A nanobody against 50S ribosomal protein L7

A helical leucine set between two glutamates distinguished the site studied on 50S ribosomal protein L7 from Lactobacillus. Every structure and outcome described here was predicted, and none rests on a binding measurement.

Target sequence: MHNRKKIINFLGLIQRAGKIVSGTDLVVSSIKTGKVKLVIIASDLSKATRQEIEALAQKKGLPIIDEFSELEISQAIGKTRKVLAVSDLGFSKAIQKKLNEGV

Starting nanobody, numbered sequentially rather than by an antibody scheme: QVQLVESGGGLVQAGGSLRLSCAASGIQFSTMQAGWYRQAPGKERELVAGIGNTGSFPYYADSVKGRFTISRDNAKNTVYLQMNSLKPEDTAVYYCAAKRSRRRAGSYWGQGTQVTVSS

The predicted pose of the binder on its target:
């Protein structure tokens, strides 16, 4: 996927715009309160944590992206993180569009 | 084939310092993101520091900010973790990790080096 660098940079922009919630506990609570439009989980997330997030997102009808490792996600937002949530629909759609444009 | 080999671990008293090194063969770190993970007994492996493939601003877990410094020397194909003001809770096996950014595959891990901090 040759758009990976562009998506990583875009996540940094979204973080600076205040539209990313990060960290497993905060993301879980944000999903439950209905503030989340997209869930991003590390491709190398533990099975237990992945299963918890996937089950919750499925109940709420939320898209999940798992294309990026913890290292890539952490670099994007400048914090050690393995789970992100995007709270803005426009940014959520833009990420998914950029992902689909990659080879 | 890619290999990552950690070195520099050992036993140190609280307040002391250690410098970990991770040497790569079979690939150039300049094309990869790198990070240091640690795993204490009975705990999940955690990312404690990371650095981009171009040496962009490093990032750290809150538990190590101000005490640990990640750096890279692409000419030596090596990534470092300087650990200062060590605490007993820093005791863990430390692993070097690297990731190609171009696709989902291409994650690599070292075998780990033990760091033990005595009080």
């Amino acid at each position: 996927m040759h758009n990976r660098k562009k998506i990583i940079n875009f996540l940094g922009l979204i973080q600076r715009a205040g539209k990313i919630v990060s960290g497993t506990d905060l993301v879980v609570s944000s999903i439950k309160t209905g503030k989340v439009k997209l869930v991003i989980i590390a491709s190398d997330l533990s099975k237990a944590t992945r299963q918890e997030i996937e089950a919750l997102a499925q109940k709420k009808g939320l898209p999940i992206i798992d294309e990026f490792s913890e290292l890539e996600i952490s670099q994007a937002i400048g914090k050690t993180r393995k789970v992100l949530a995007v709270s803005d629909l426009g940014f959520s759609k833009a990420i998914q569009k950029k992902l689909n444009e990659g080879v | 084939q890619v290999q990552l080999v950690e070195s520099g671990g050992g036993l140190v008293q609280a307040g002391g310092s250690l410098r970990l090194s991770c040497a790569a063969s079979g690939i150039q770190f300049s094309t990869m993101q790198a990070g240091w993970y640690r795993q204490a007994p009975g705990k999940e492996r955690e990312l404690v520091a990371g650095i981009g493939n171009t040496g962009s601003f490093p990032y750290y877990a809150d538990s190590v900010k101000g005490r640990f410094t990640i750096s890279r020397d692409n000419a030596k194909n090596t990534v470092y973790l300087q650990m200062n003001s060590l605490k007993p809770e820093d005791t863990a096996v430390y692993y070097c990790a690297a990731k190609r950014s171009r696709r989902r595959a291409g994650s690599y891990w070292g075998q780990g080096t033990q760091v033990t901090v005595s009080s």

That leucine, target L71, lay against the binder's framework residues Y37 and L47. Binder Y37 also hydrogen-bonded to target E70, and binder E44 formed a salt bridge with target K82. The binder's loops added Q33 (CDR1), Y59 (CDR2), and K99 and R104 (CDR3). This design served as the first running best.

The first step combined G35D with Y59S and ranked far lower. Binder G35, in CDR1, had grazed target L71, while Y59 had hydrogen-bonded to that leucine's backbone and covered target S74, Q75, G78 and T80. No reliable pose emerged, perhaps because a charge arrived beside the leucine or because the ring was lost.

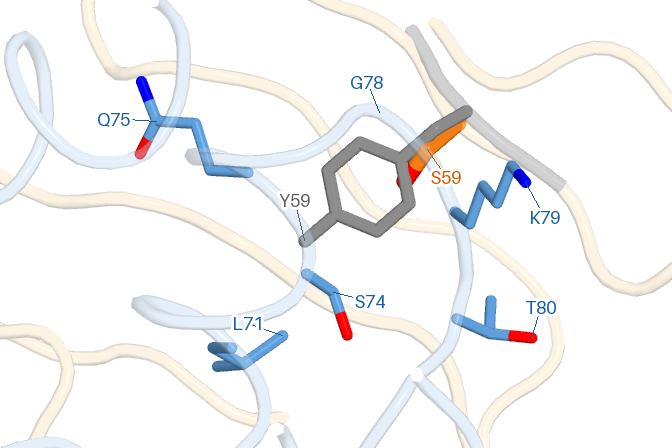
Y59S is shown with target L71, S74, Q75, G78, K79 and T80 (old side chain gray, new orange, target blue). Here and below, any dashes link polar atoms that lie close in one sampled model; the description keeps to bonds found in a majority of the models.

F57N, in CDR2, also ranked far lower than the start and could not be placed with confidence. The phenylalanine had made no steady contact with the target, so the contacts did not explain the drop.

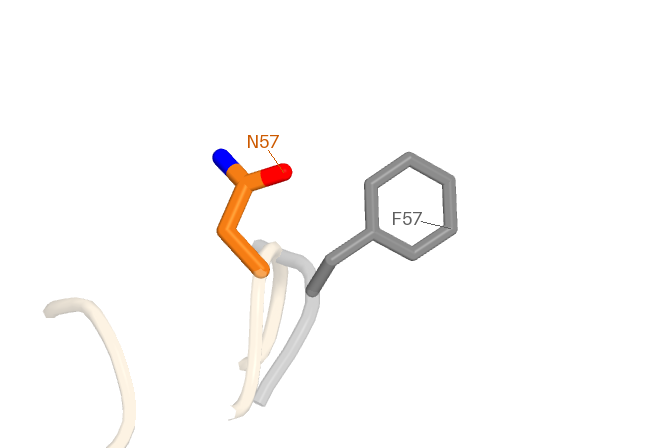
F57N is shown in close-up.

With R100F, in CDR3, the design ranked far lower. The arginine had only brushed target E72, and the variant had no dependable pose. So faint a contact offered little explanation.

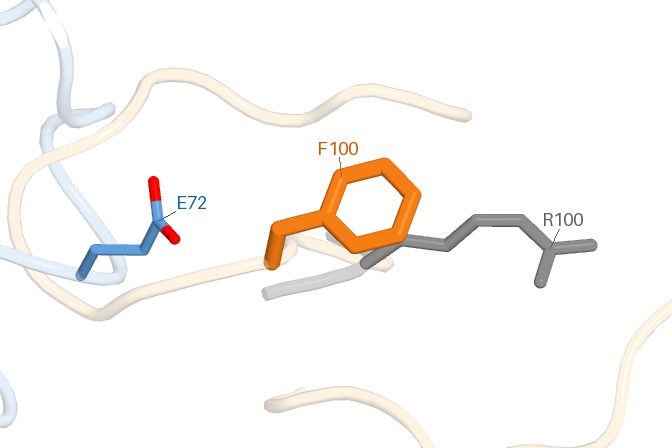
R100F is shown with target E72.

S56L and Y59L together ranked far lower, leaving the pose uncertain. Binder S56, in CDR2, had scarcely reached target Q75, whereas Y59 had spanned a broad patch. Leucine may have been a poor substitute for the flat ring, although neither edit was tested alone.

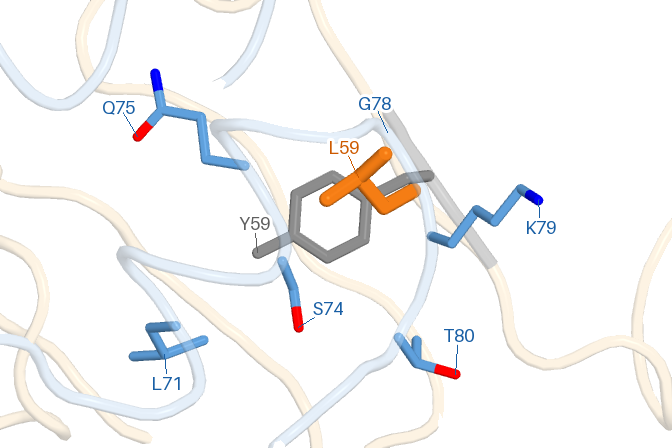
Y59L is shown with target S74, Q75, G78 and T80.

The CDR3 pair K99V and R102E ranked higher and became the running best. Binder K99 had rested on target E72, with its charge near the like charge of target R4; valine packed against both L71 and E72. Binder R102 had skimmed target M1 and R4, whereas glutamate formed a salt bridge with target K5. Better nonpolar packing and better charge matching could each have helped. The backbones of binder G52 and F57 also gained hydrogen bonds to target Q75, while binder Q33 lost its own and binder R104 lost a salt bridge to target E67.

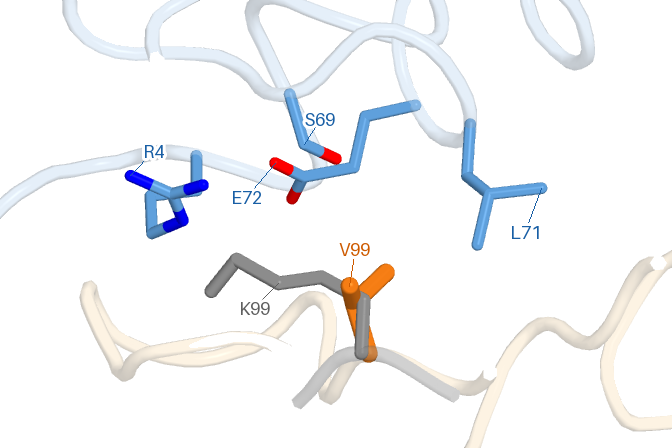
K99V is shown with target R4, S69, L71 and E72.

G50S with E102L ranked far lower than the new running best and gave no trustworthy pose. Leucine could not supply the salt bridge to target K5, and serine may have crowded CDR2 where G50 had just reached target Q75.

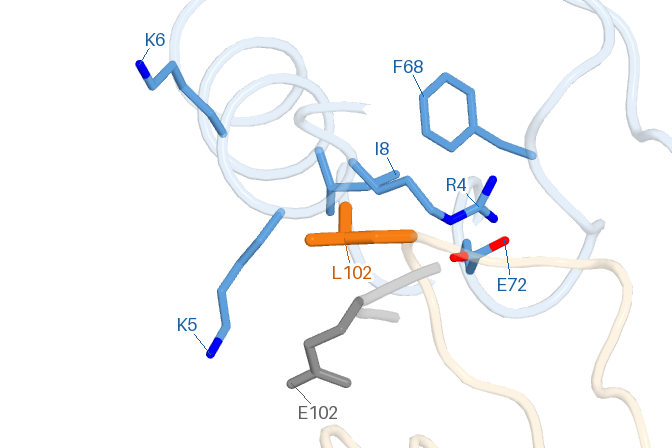
E102L is shown with target R4, K5, I8 and E72.

The next step, A34V with S56K, ranked lower. In CDR1, valine touched target L71 as lightly as alanine had, while the lysine lost serine's faint contact with target Q75. Binder F57, V99 and E102 lost their interactions with target Q75, E72 and K5, respectively, suggesting a disturbance beyond the edited positions.

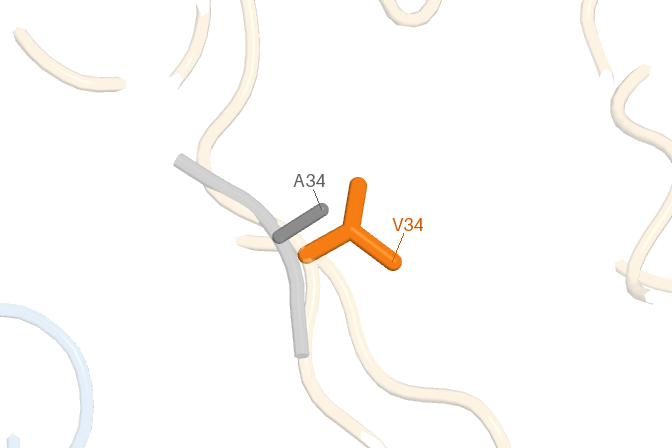
A34V is shown in close-up.

Pairing F57Y with A98G lowered the rank. Binder position 57 lost its backbone hydrogen bond to target Q75, and position 98, at the base of CDR3, no longer grazed target L71. Either edit might have loosened the fit.

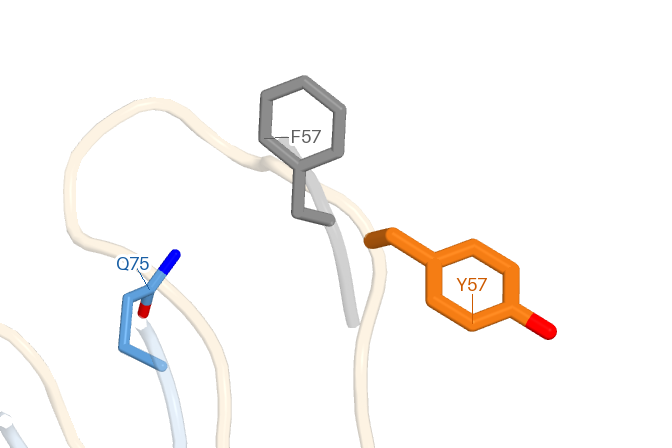
F57Y is shown with target Q75.

S107P ranked higher and was carried forward. This CDR3 serine had no stable target contact, and proline only brushed target S69. Elsewhere, binder R104 gained packing against target R4, and binder Y59 reached target K79 while losing its hydrogen bond to the L71 backbone. Because proline restricts the backbone, the benefit may have come from shaping the loop.

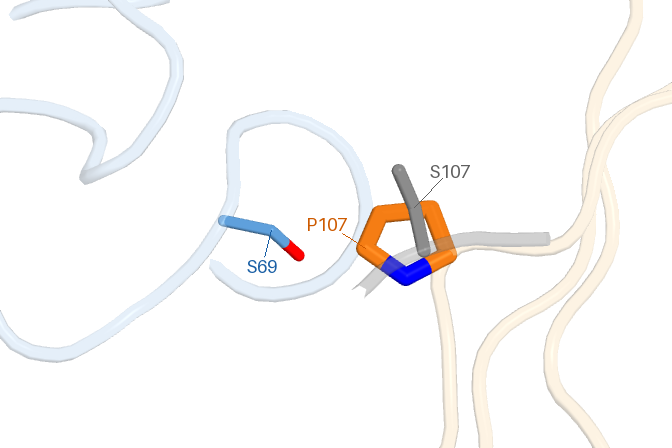
S107P is shown with target S69.

When S56T and S101R were added, the design ranked far lower. Threonine kept the marginal contact with target Q75. In CDR3, however, S101 had nestled against target E72, hydrogen-bonding to it and, through the backbone, to target R4. Arginine merely skimmed target R4, K5, N9 and E72, making it the likelier cause.

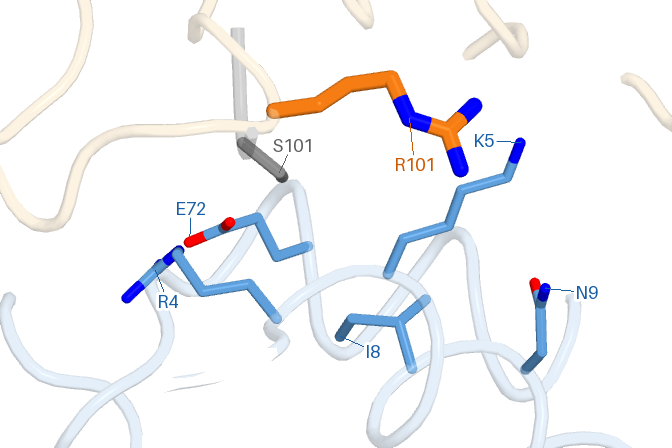
S101R is shown with target R4, K5, I8, N9 and E72.

Y59G combined with S101R likewise ranked far lower, and no pose was convincing. The edits removed both the ring lying across target S74, Q75 and G78 to T80 and the serine bonded to target E72, so their effects could not be separated.

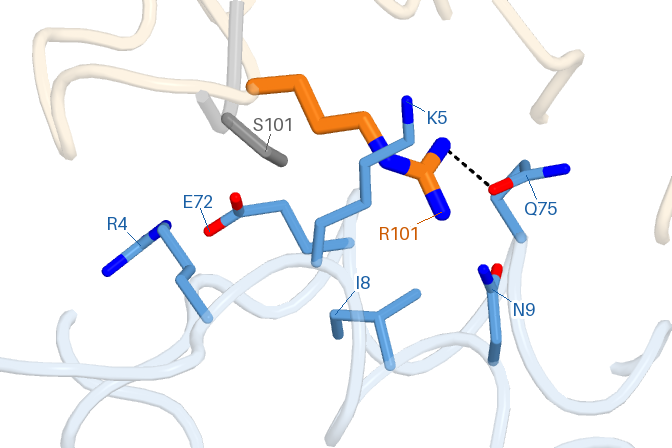
S101R is shown with target R4, K5, E72 and Q75.

A34G and A98S produced a far lower rank and an unresolved pose. Both binder alanines had been in slight contact with target L71, too little to explain the result. They may instead have supported the bases of their loops.

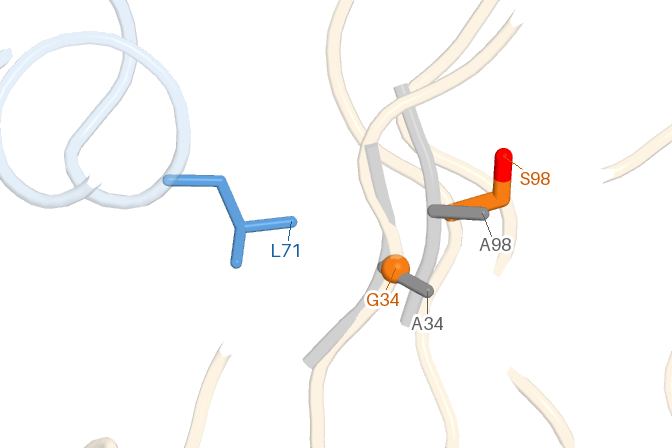
A34G and A98S are shown with target L71.

Q33I with R100D ranked higher, and both edits entered the running best. Binder Q33 had packed only against target Q75, whereas isoleucine also reached L71 and E72, and the backbone of binder I51 gained a hydrogen bond to Q75. Neither residue at binder position 100 contacted the target steadily. Wider nonpolar packing was a plausible cause, although the charge reversal could also have contributed.

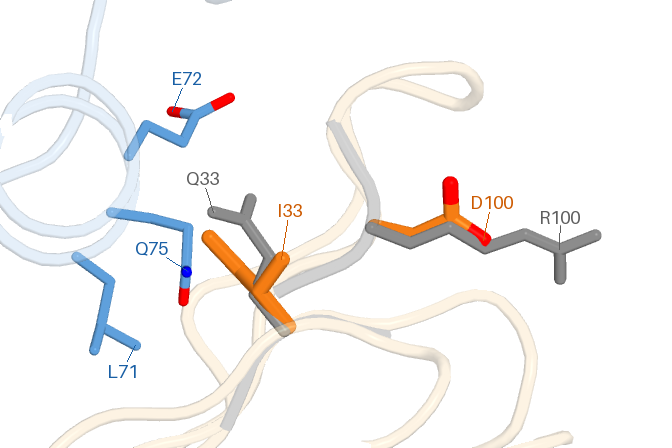
Q33I and R100D are shown with target L71, E72 and Q75.

On its own, G35S ranked lower. Serine pressed against target L71, which glycine had hardly touched, but binder L47 lost its packing there. Even a small polar side chain apparently displaced a better partner for the leucine.

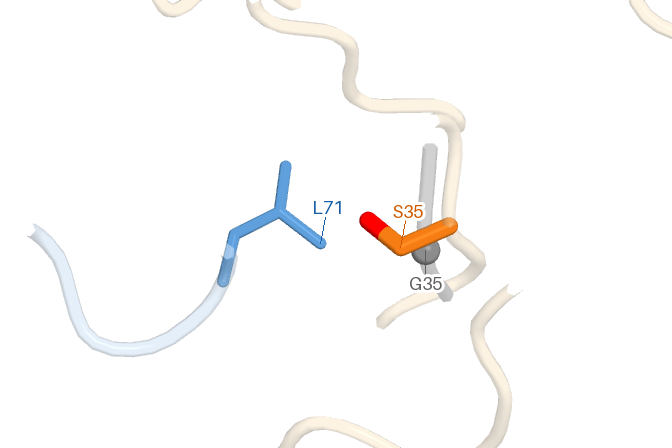
G35S is shown with target L71.

F57S left the rank about the same and was not kept. Serine preserved the backbone hydrogen bond to target Q75, suggesting that the ring was dispensable in this design.

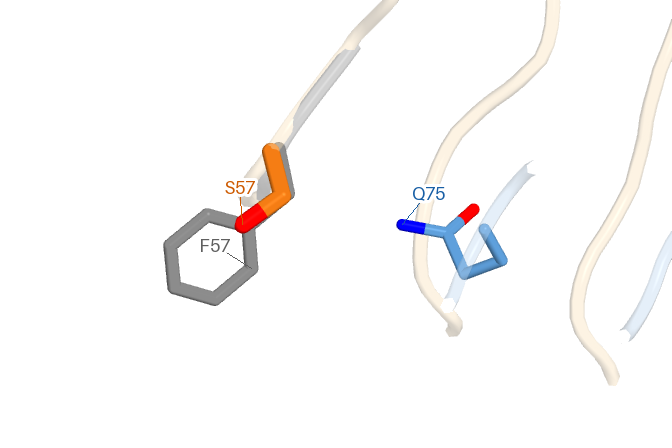
F57S is shown with target Q75.

The variant carrying G35W and I51L ranked far lower and lacked a credible pose. Tryptophan probably found no room beside target L71, in keeping with the serine result. However, the CDR2 edit also replaced a residue whose backbone had bonded to target Q75.

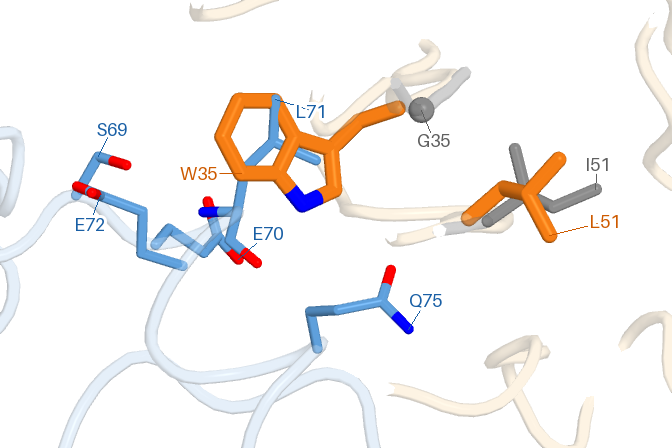
G35W and I51L are shown with target E70, L71, E72 and Q75.

I33K together with S56R ranked far lower. Lysine still lay against target E72 and Q75 but no longer against L71, and arginine lost serine's light touch on Q75. The backbone hydrogen bonds of binder I51 and F57 to Q75 also disappeared. A charged residue plausibly suited the leucine poorly, though the edits were not separated.

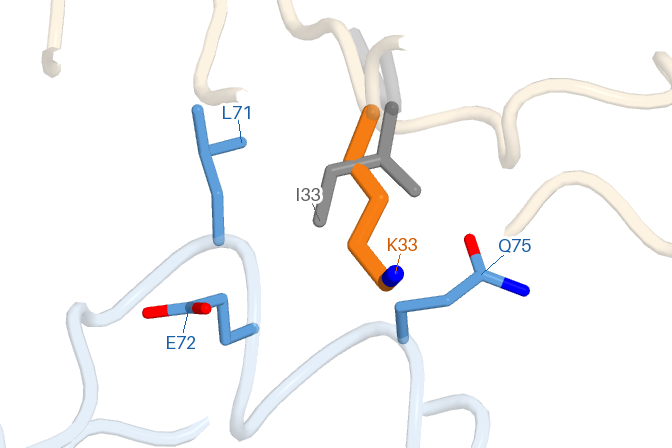
I33K is shown with target L71, E72 and Q75.

After Y59F the rank was essentially unchanged, and tyrosine was retained. Phenylalanine still covered target S74, Q75, G78 and T80, though not K79. Binder I51, G52 and F57 lost their backbone hydrogen bonds to Q75, suggesting that neither these bonds nor the hydroxyl was essential.

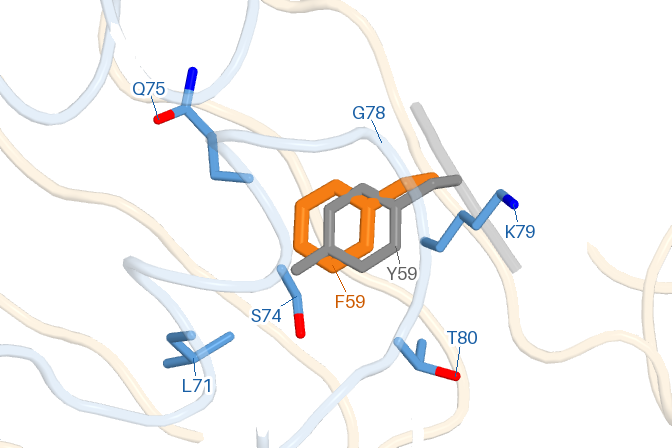
Y59F is shown with target S74, Q75, G78, K79 and T80.

F57S with S101L ranked lower. Leucine packed against target K5, I8 and E72 but lacked serine's hydrogen bonds to R4 and E72, and binder positions 51 and 57 lost theirs to target Q75. Since F57S alone had been neutral, the cost probably arose from S101L or from the combination.

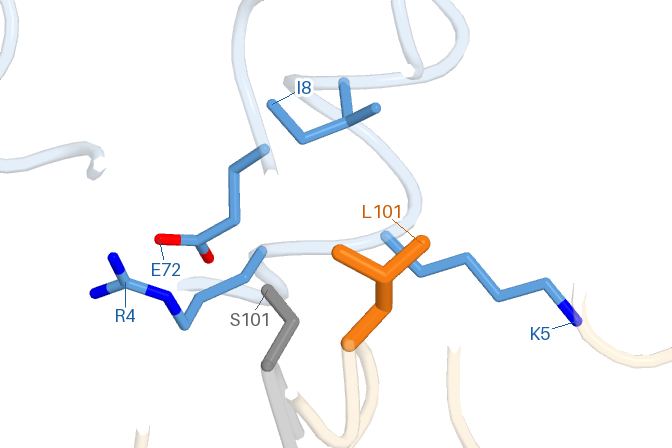
S101L is shown with target R4, K5, I8 and E72.

The best design overall carried Q33I, K99V, R100D, R102E and S107P. It ranked far higher than the start, and its interface was predicted with confidence.

Final sequence: QVQLVESGGGLVQAGGSLRLSCAASGIQFSTMIAGWYRQAPGKERELVAGIGNTGSFPYYADSVKGRFTISRDNAKNTVYLQMNSLKPEDTAVYYCAAVDSERRAGPYWGQGTQVTVSS

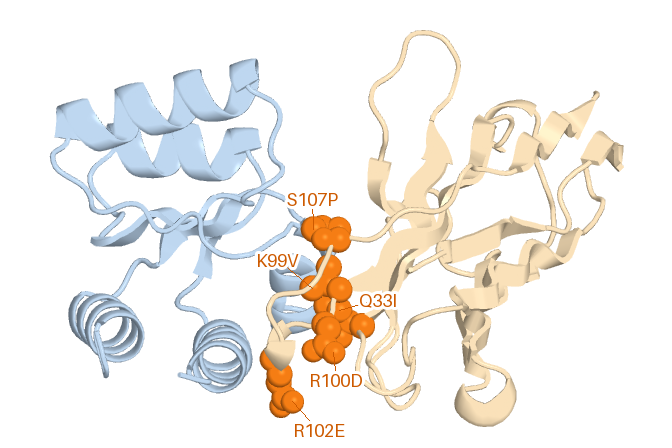
The final complex is shown with the target pale blue, the binder pale orange and the changed side chains as orange spheres.

The predictions favored nonpolar packing around target L71, supplied by binder I33, Y37, L47 and V99, with glycine leaving room at position 35. Polar links flanked this core, from binder Y37 to target E70 and from binder E44 to target K82. At binder position 59, an aromatic ring, either tyrosine or phenylalanine, suited the surface around target Q75 and T80. In CDR3, the favored residues were a small hydrogen-bonding serine at 101 facing target E72, a proline at 107, and a glutamate at 102 beside target K5, although that contact ended as packing rather than a salt bridge.

The predictions disfavored adding a side chain at binder position 35 and, in the starting design, F57N and R100F. On the weaker evidence of paired edits, they also argued against removing the ring at 59, enlarging 101, placing lysine at 33 or leucine at 102, and replacing the alanines at 34 and 98.